# Designing a minibinder against a bacterial LuxR family regulator

The target is a bacterial transcriptional regulator of the LuxR family, and its sequence here may represent a single domain.

Target sequence: MQNFSYNVCVTDTLLKTKLYIPPLRPNLVPRPRLIVRLNQGLQLAYKLTLVSAPAGFGKTTLVSEWVAGCKRPIAWLSLDESDNDPSQFLTYFVAALQTIDTDIGAGMLSLLQSLQRLSAELFLTSLINEVAEIPQEFILVLDDYHLIEVRPIHNALTFLLDHLPPQMHLAITSRSDPPLPLARLRVGTS

The site centers on a strand running from target K47 to A53. Nearby lie a helix carrying R33, L34, R37 and L38, loop residues such as Y46, and a largely hydrophobic patch that includes L50, Y145, L157, L161 and I172.

Starting minibinder, 63 residues: MRRRRRKILVAQLKEVRDENGKIRYVPGIVAVDEDDEEEEEEEEEEEARRVARRFFSLLRGRQ

Backbone model:
Amino acid sequence: MQNFSYNVCVTDTLLKTKLYIPPLRPNLVPRPRLIVRLNQGLQLAYKLTLVSAPAGFGKTTLVSEWVAGCKRPIAWLSLDESDNDPSQFLTYFVAALQTIDTDIGAGMLSLLQSLQRLSAELFLTSLINEVAEIPQEFILVLDDYHLIEVRPIHNALTFLLDHLPPQMHLAITSRSDPPLPLARLRVGTS
Amino acid sequence: MRRRRRKILVAQLKEVRDENGKIRYVPGIVAVDEDDEEEEEEEEEEEARRVARRFFSLLRGRQ
Repeated sequence: MQNFSYNVCVTDTLLKTKLYIPPLRPNLVPRPRLIVRLNQGLQLAYKLTLVSAPAGFGKTTLVSEWVAGCKRPIAWLSLDESDNDPSQFLTYFVAALQTIDTDIGAGMLSLLQSLQRLSAELFLTSLINEVAEIPQEFILVLDDYHLIEVRPIHNALTFLLDHLPPQMHLAITSRSDPPLPLARLRVGTS
Repeated sequence: MRRRRRKILVAQLKEVRDENGKIRYVPGIVAVDEDDEEEEEEEEEEEARRVARRFFSLLRGRQ
């Protein structure tokens, strides 16, 4: 019964900087009126925040500024195109939550890595039940969700939103469409 | 040429339960960039509904 500690090391293979809250830059242009509005939503117990703007307009910076002033614990996930793999997405999702409570999802991570065909709904049901036992409200940020294009991940997020645990405030940044439709190569390596 | 902040739209959605007890999300608080801050509450509500609609359409797969 002594091998379970080794199974929780699956997160050691992750790119940990995707879980860090981006630091505020010294030349930050503050947005105090937006921050006041975001904090009003927390005070009124709103559970979902959507931040929308074109690429490079400061979505990530705004959310970083906002959560730096919040008293709640923050779980952060910076998404990239490699997260279009459902197993990788769910692994990072749990790893972000583990920054709030280190025990969250450890058993399900082991199963996810072994089976690869674990239903996202079964995974999320177990995870939601674990989060519902955390005594503290927190904010989970999914940054750059527009990079997610696959149905299974959208279905997973839909399931989460349909059964959102009361402790979780979900904040999602997404790129809005540009006025002209020519921005297919914004990352510079395609 | 004047100094401008780039436009960011924020929509915060309130969790409500439908007749079947299922969670639904309705926009409640909207904020846009200060440089475009006019007292046009109807326009902000329309933008919030548009952002929420696009997000949930993405989740349902109507891309």

The binder's first strand pairs with the target strand, its second runs past target R37, and its helix covers the hydrophobic patch. Every structure and binding effect described here is predicted by computation, not measured. All substitutions are in the binder, and each design is compared with the working design, the best one so far.

## Design 1: K14M and A31L

With K14M and A31L, the rank is essentially unchanged. In the first strand, methionine rests against target Y46 as lysine does. In the second, L31 reaches target L34 and L38 as well as R37, but binder V10 loses its hold on L38. The gains and losses may cancel, and the starting sequence remains the working design.

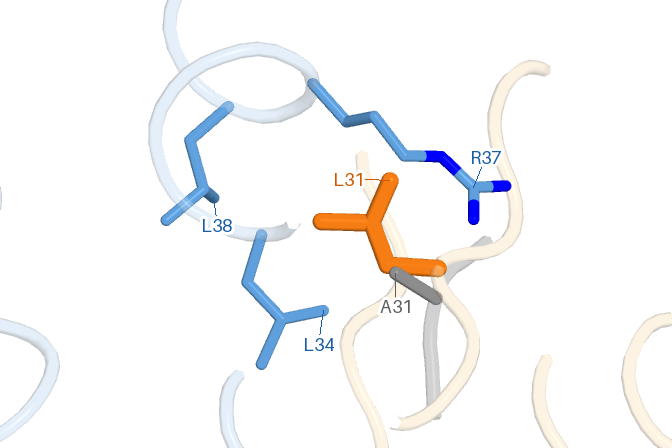
A31L beside target L34, R37 and L38, with the old side chain in gray, the new one in orange and target residues in blue. Each close-up shows one of several predicted models, with close polar atoms joined by dashes; only those that persist from model to model count as bonds in the text.

## Design 2: V10R and L58I

V10R with L58I ranks far lower and is dropped. Beforehand, V10 in the first strand contacts target L38, and L58 in the helix contacts target H154. The variant cannot be placed reliably, so its contacts are unknown. A long, charged arginine plausibly suits valine's nonpolar surroundings poorly, although L58I may contribute.

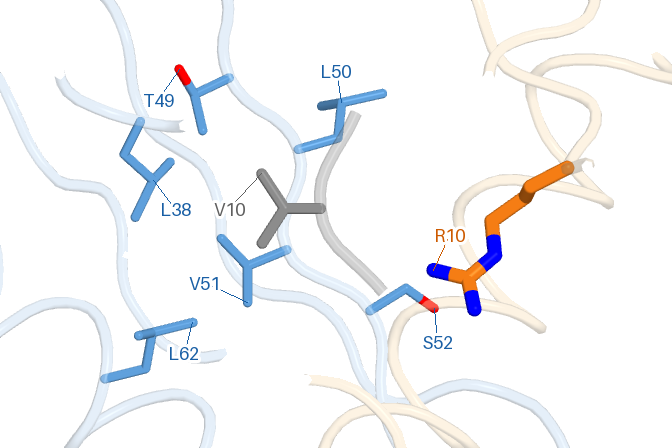
V10R, with the variant superimposed on the earlier pose, near target L38, T49, L50, V51, S52 and L62.

## Design 3: G28A

The predicted effect of G28A is positive. Glycine in the second strand only grazes target Y46, whereas alanine sets a methyl group against it. Binder V32 also gains a backbone hydrogen bond to target R33, while binder L13 loses one to target K47. Alanine probably fills a small gap and may steady the strand by restricting backbone motion. G28A enters the working design.

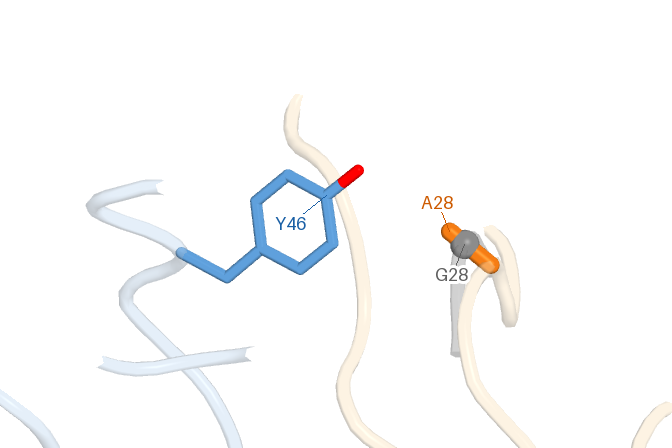
G28A next to target Y46.

## Design 4: L9V and Y25W

L9V and Y25W together leave the score about level. Valine keeps the backbone pairing between binder position 9 and target S52. In the second strand, tryptophan retains tyrosine's contacts with target L48 and L161 and adds K47 and L164, but gives up the hydrogen bond to the L161 backbone. Wider coverage may offset that loss. Neither substitution is kept.

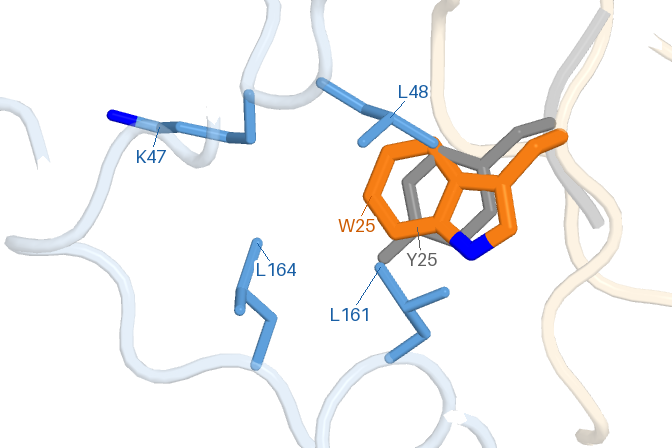
Y25W among target K47, L48, L161 and L164.

## Design 5: L9Y and V30I

Combining L9Y with V30I makes the modelled interaction weaker, and both are set aside. Tyrosine preserves the main-chain bond to target S52. In the second strand, however, I30 lacks valine's backbone hydrogen bond to target R37, and binder V32 and E44 lose polar links to target R33. These losses suggest a looser fit along the target helix, without showing which substitution causes it.

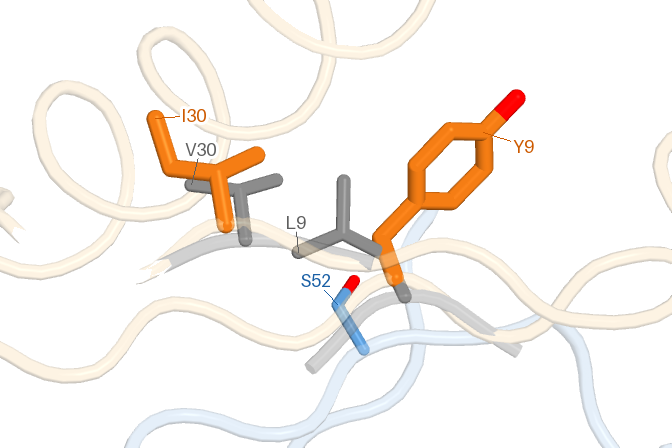
L9Y and V30I, with target S52 drawn.

## Design 6: L9M and Q12H

The design carrying L9M and Q12H ranks about the same. Position 9 again pairs with target S52. Further along the strand, histidine reproduces glutamine's hydrogen bonds to target T49 and the L38 backbone, adds one to the R37 backbone and touches Y46. Meanwhile, binder V30 loses its bond to R37. Histidine appears to be a workable stand-in, but the working design stays as it is.

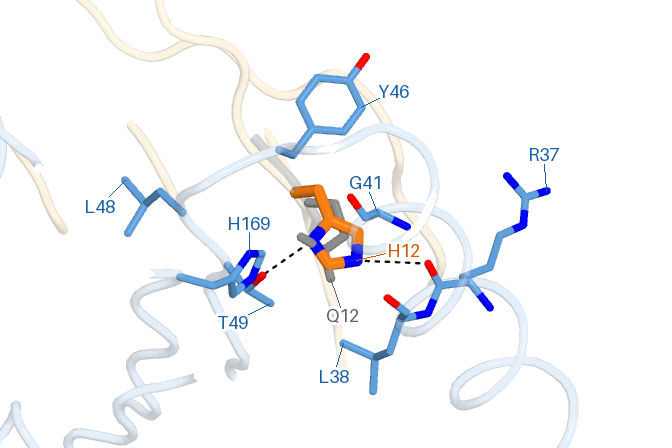
Q12H with target R37, L38, G41, Y46 and T49.

## Design 7: E34M and F55I

E34M with F55I is inferior by the score. Loop position 34 has no stable contact with either side chain. In the helix, F55 spans target L50, Y145, L157 and I172, while isoleucine reaches only L50. Losing the broad aromatic ring from this patch is the likelier cause, though it is not tested alone. The pair is discarded.

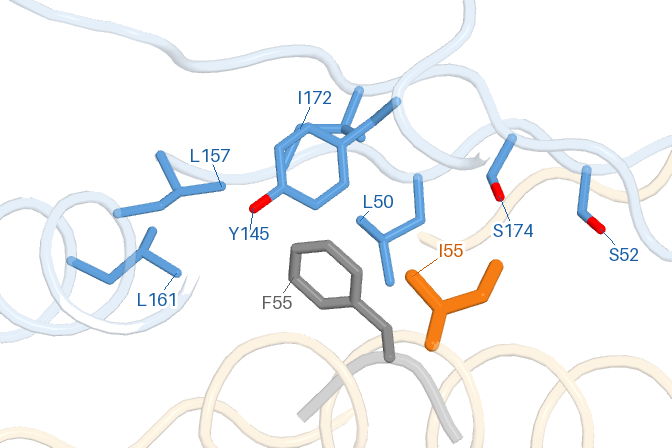
F55I facing target L50, Y145, L157, L161 and I172.

## Design 8: A31K and E34Y

For A31K and E34Y, the predicted effect is negative. A31 sits against target R37, but lysine merely brushes R37 and L34, and binder I29 loses contact with R37 too. Y34 hardly reaches target R31. A positive charge near the target's arginines may be unfavorable, although the tyrosine could share responsibility. Neither is retained.

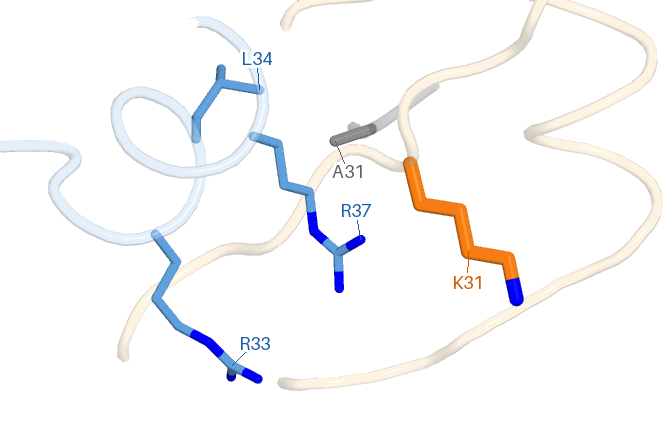
A31K near target R33, L34 and R37.

## Design 9: K14M

On its own, K14M ranks lower and is not adopted. Both side chains lie against target Y46, and the small shifts elsewhere do not explain the decline. The level result of design 1 came with A31L and without G28A, so the effect may depend on context.

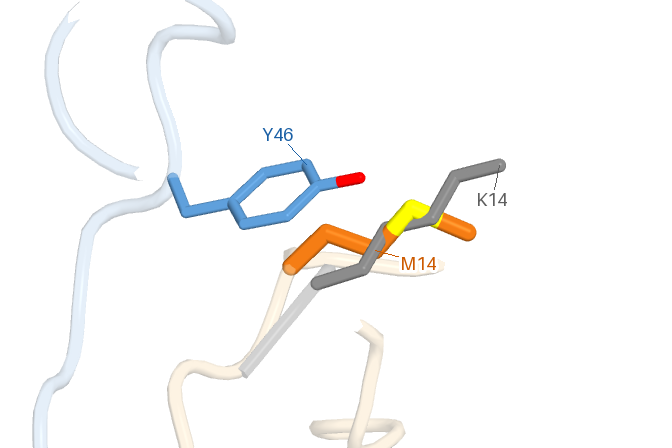
K14M against target Y46.

## Design 10: R6L and K14E

With R6L and K14E, the modelled interaction gets stronger. In the loop before the first strand, arginine hydrogen-bonds with target R31 and G56 and contacts F57; leucine trades these for a nonpolar contact with P54. E14 stays against target Y46. Both substitutions reduce positive charge, which may suit a site containing R31, R33, R37 and K47, but their contributions cannot be separated. Both join the working design.

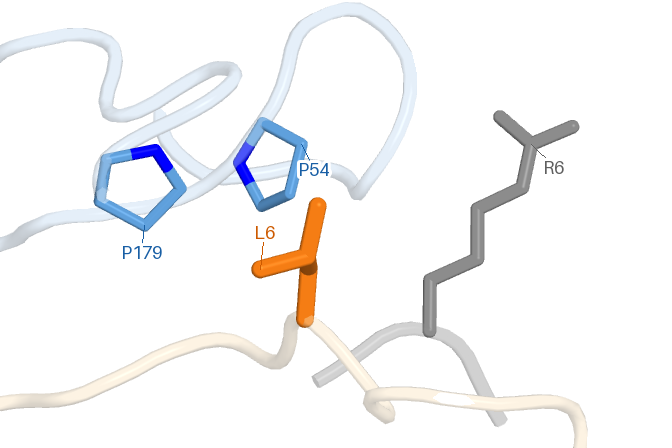
R6L near target P54 and P179, with the old binder superimposed on the new pose.

## Design 11: E14R and A31M

E14R plus A31M is far inferior by the score and is rejected. Arginine still contacts target Y46. Methionine adds target L34 to alanine's contact with R37, while binder V10 loses L34. Charge reversal at 14 or crowding at 31 could matter, but these modest contact changes hardly account for so large a fall.

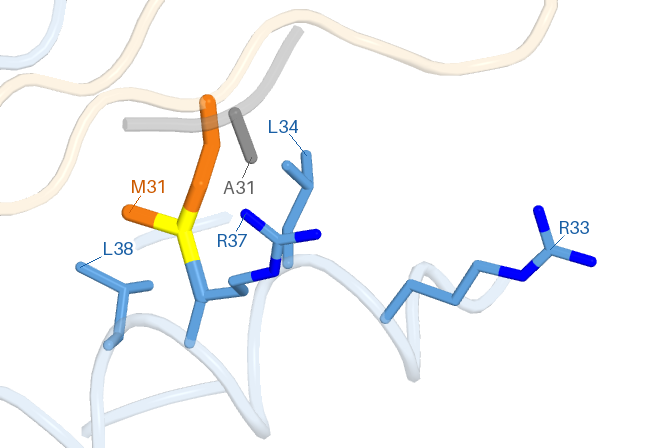
A31M beside target R33, L34, R37 and L38.

## Design 12: E14F and Y25P

E14F and Y25P have a strongly negative predicted effect. F14 maintains contact with target Y46, but P25 loses tyrosine's contacts with target L48 and L161, including the hydrogen bond. Proline also lacks a backbone NH and fits poorly in most strands, making it the likelier source of the decline. The working design is unchanged.

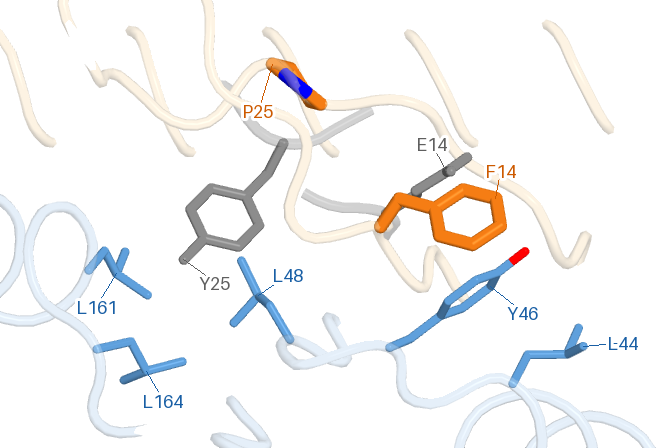
Y25P and E14F with target L44, Y46, L48, L161 and L164.

## Design 13: V30I

V30I alone makes the modelled interaction weaker and is not carried forward. As in design 5, the backbone hydrogen bond to target R37 disappears, so this substitution could account for that earlier result. The extra bulk may shift the strand. However, design 6 loses the same bond without a net penalty, so the bond is an incomplete explanation.

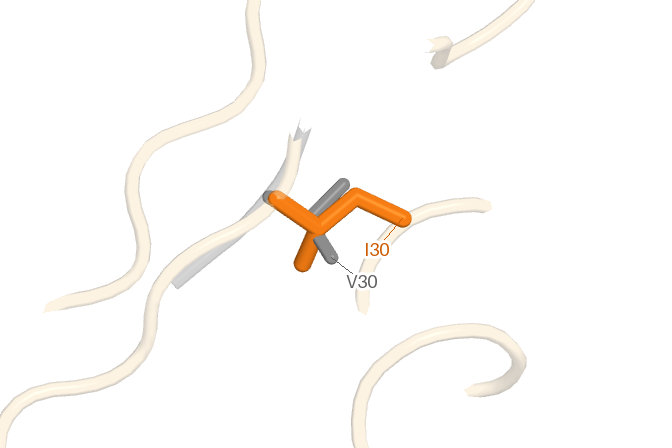
V30I, with no target residue close enough to be drawn.

## Design 14: I8W and F55L

The pair I8W and F55L ranks much lower. At loop position 8, tryptophan keeps isoleucine's contacts with target R31, L34, A53 and F57 and adds V51, G58, K59 and L62, but binder D33 loses its salt bridge to R31. L55, like I55 earlier, reaches only target L50. A poorly filled patch at 55 and crowding at 8 are both plausible causes. Neither substitution is kept.

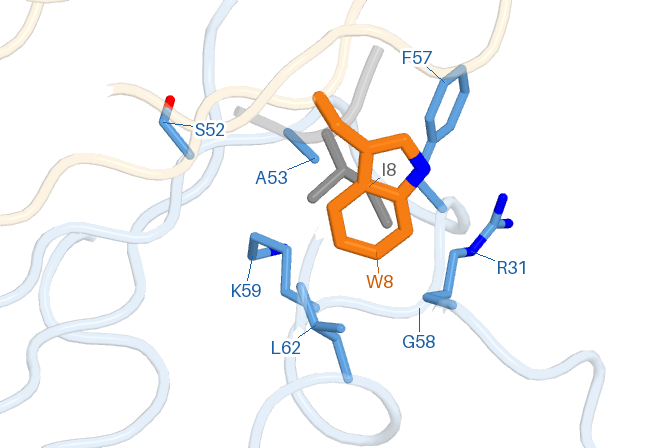
I8W among target R31, A53, F57, G58, K59 and L62.

## Design 15: E14S

E14S makes no appreciable difference to the rank. Serine still touches target Y46, although binder I23 loses contact with target D162. A negative charge at 14 therefore seems unnecessary for the gain in design 10. The working design keeps glutamate.

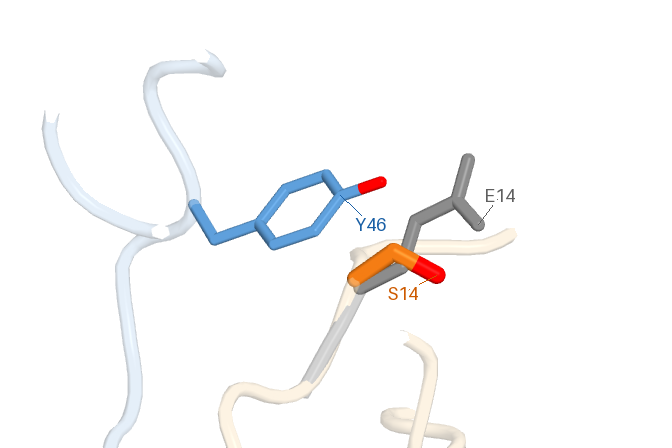
E14S next to target Y46.

## Design 16: I8L and A11I

I8L together with A11I is superior by the score. L8 keeps target A53 but exchanges R31, L34 and F57 for V51, G58 and L62. I11 preserves the backbone pairing with target L50 and adds no new contact. Leucine's shape may fit this nonpolar recess better, and the β-branched isoleucine may stabilize the strand, though neither is tested alone. Both pass into the working design.

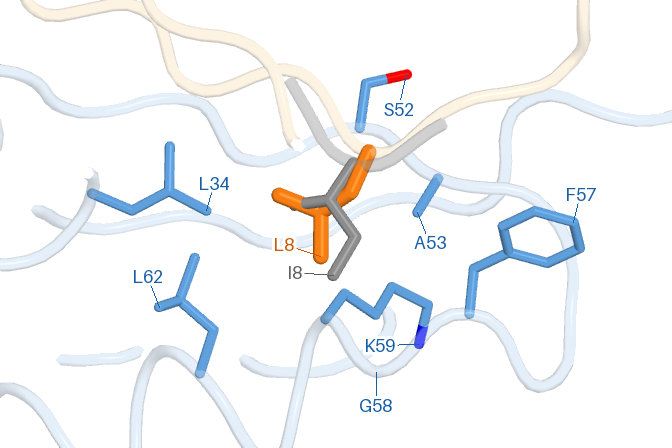
I8L near target L34, A53, F57, G58 and L62.

## Design 17: Q12A

Q12A leaves the predicted interaction about as strong as before. Alanine gives up glutamine's hydrogen bonds to target L38 and T49 and only skims the nearby surface, while binder R60 gains contact with target T158. Those bonds may contribute little overall, perhaps because they replace bonds to water. Glutamine is retained.

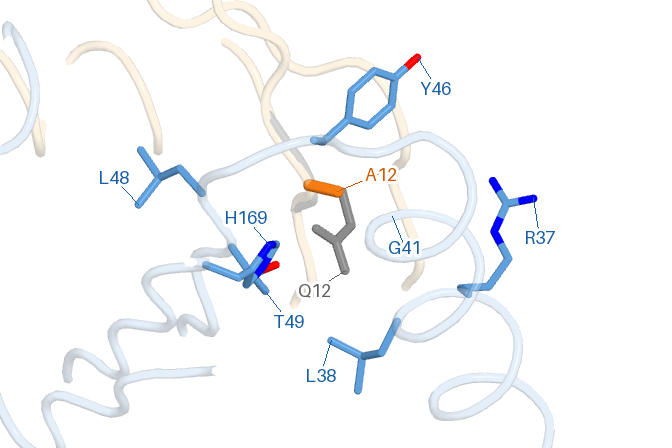
Q12A with target R37, L38, G41, Y46 and T49.

## The resulting binder

Design 16 is the best overall, combining R6L, I8L, A11I, K14E and G28A. It ranks far higher than the start, and its interface is predicted with confidence.

Final sequence: MRRRRLKLLVIQLEEVRDENGKIRYVPAIVAVDEDDEEEEEEEEEEEARRVARRFFSLLRGRQ

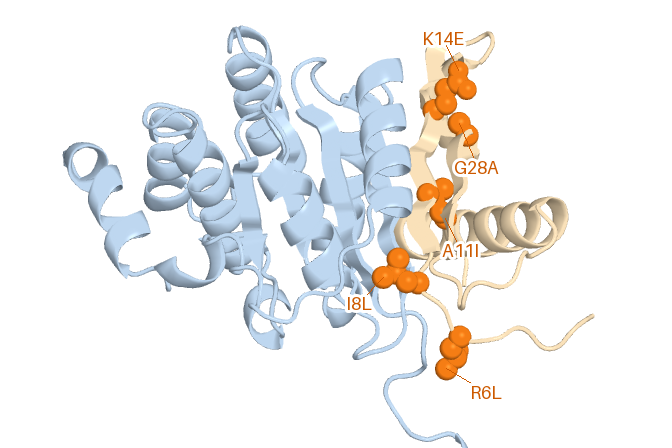
The final complex, with the target in pale blue, the binder in pale orange and side chains that differ from the start as orange spheres.

## What the predictions favor at this site

The modelled interface rests on backbone pairing of binder positions 9, 11 and 13 with target S52, L50 and L48. Nonpolar side chains support it: L6 at target P54, L8 near V51 and L62, V10 at L38, and I11 within the strand. Binder positions 9 and 12 appear tolerant, while glutamate and serine serve about equally at 14.

The predictions also favor aromatic rings at binder 25, over target L48 and L161, and at 55, where phenylalanine reaches L50, Y145 and I172 beside the binder's L58 and L59. In the second strand, alanine is preferred to glycine at 28 and valine to isoleucine at 30, and no design with a larger residue at 31 improves the rank.

Methionine at 14 is disfavored when introduced alone. Evidence from paired substitutions also argues against arginine at 10 or 14, lysine at 31, proline at 25 and smaller aliphatic residues at 55. Extra contacts alone, as with tryptophan at 8, are no assurance of stronger predicted binding.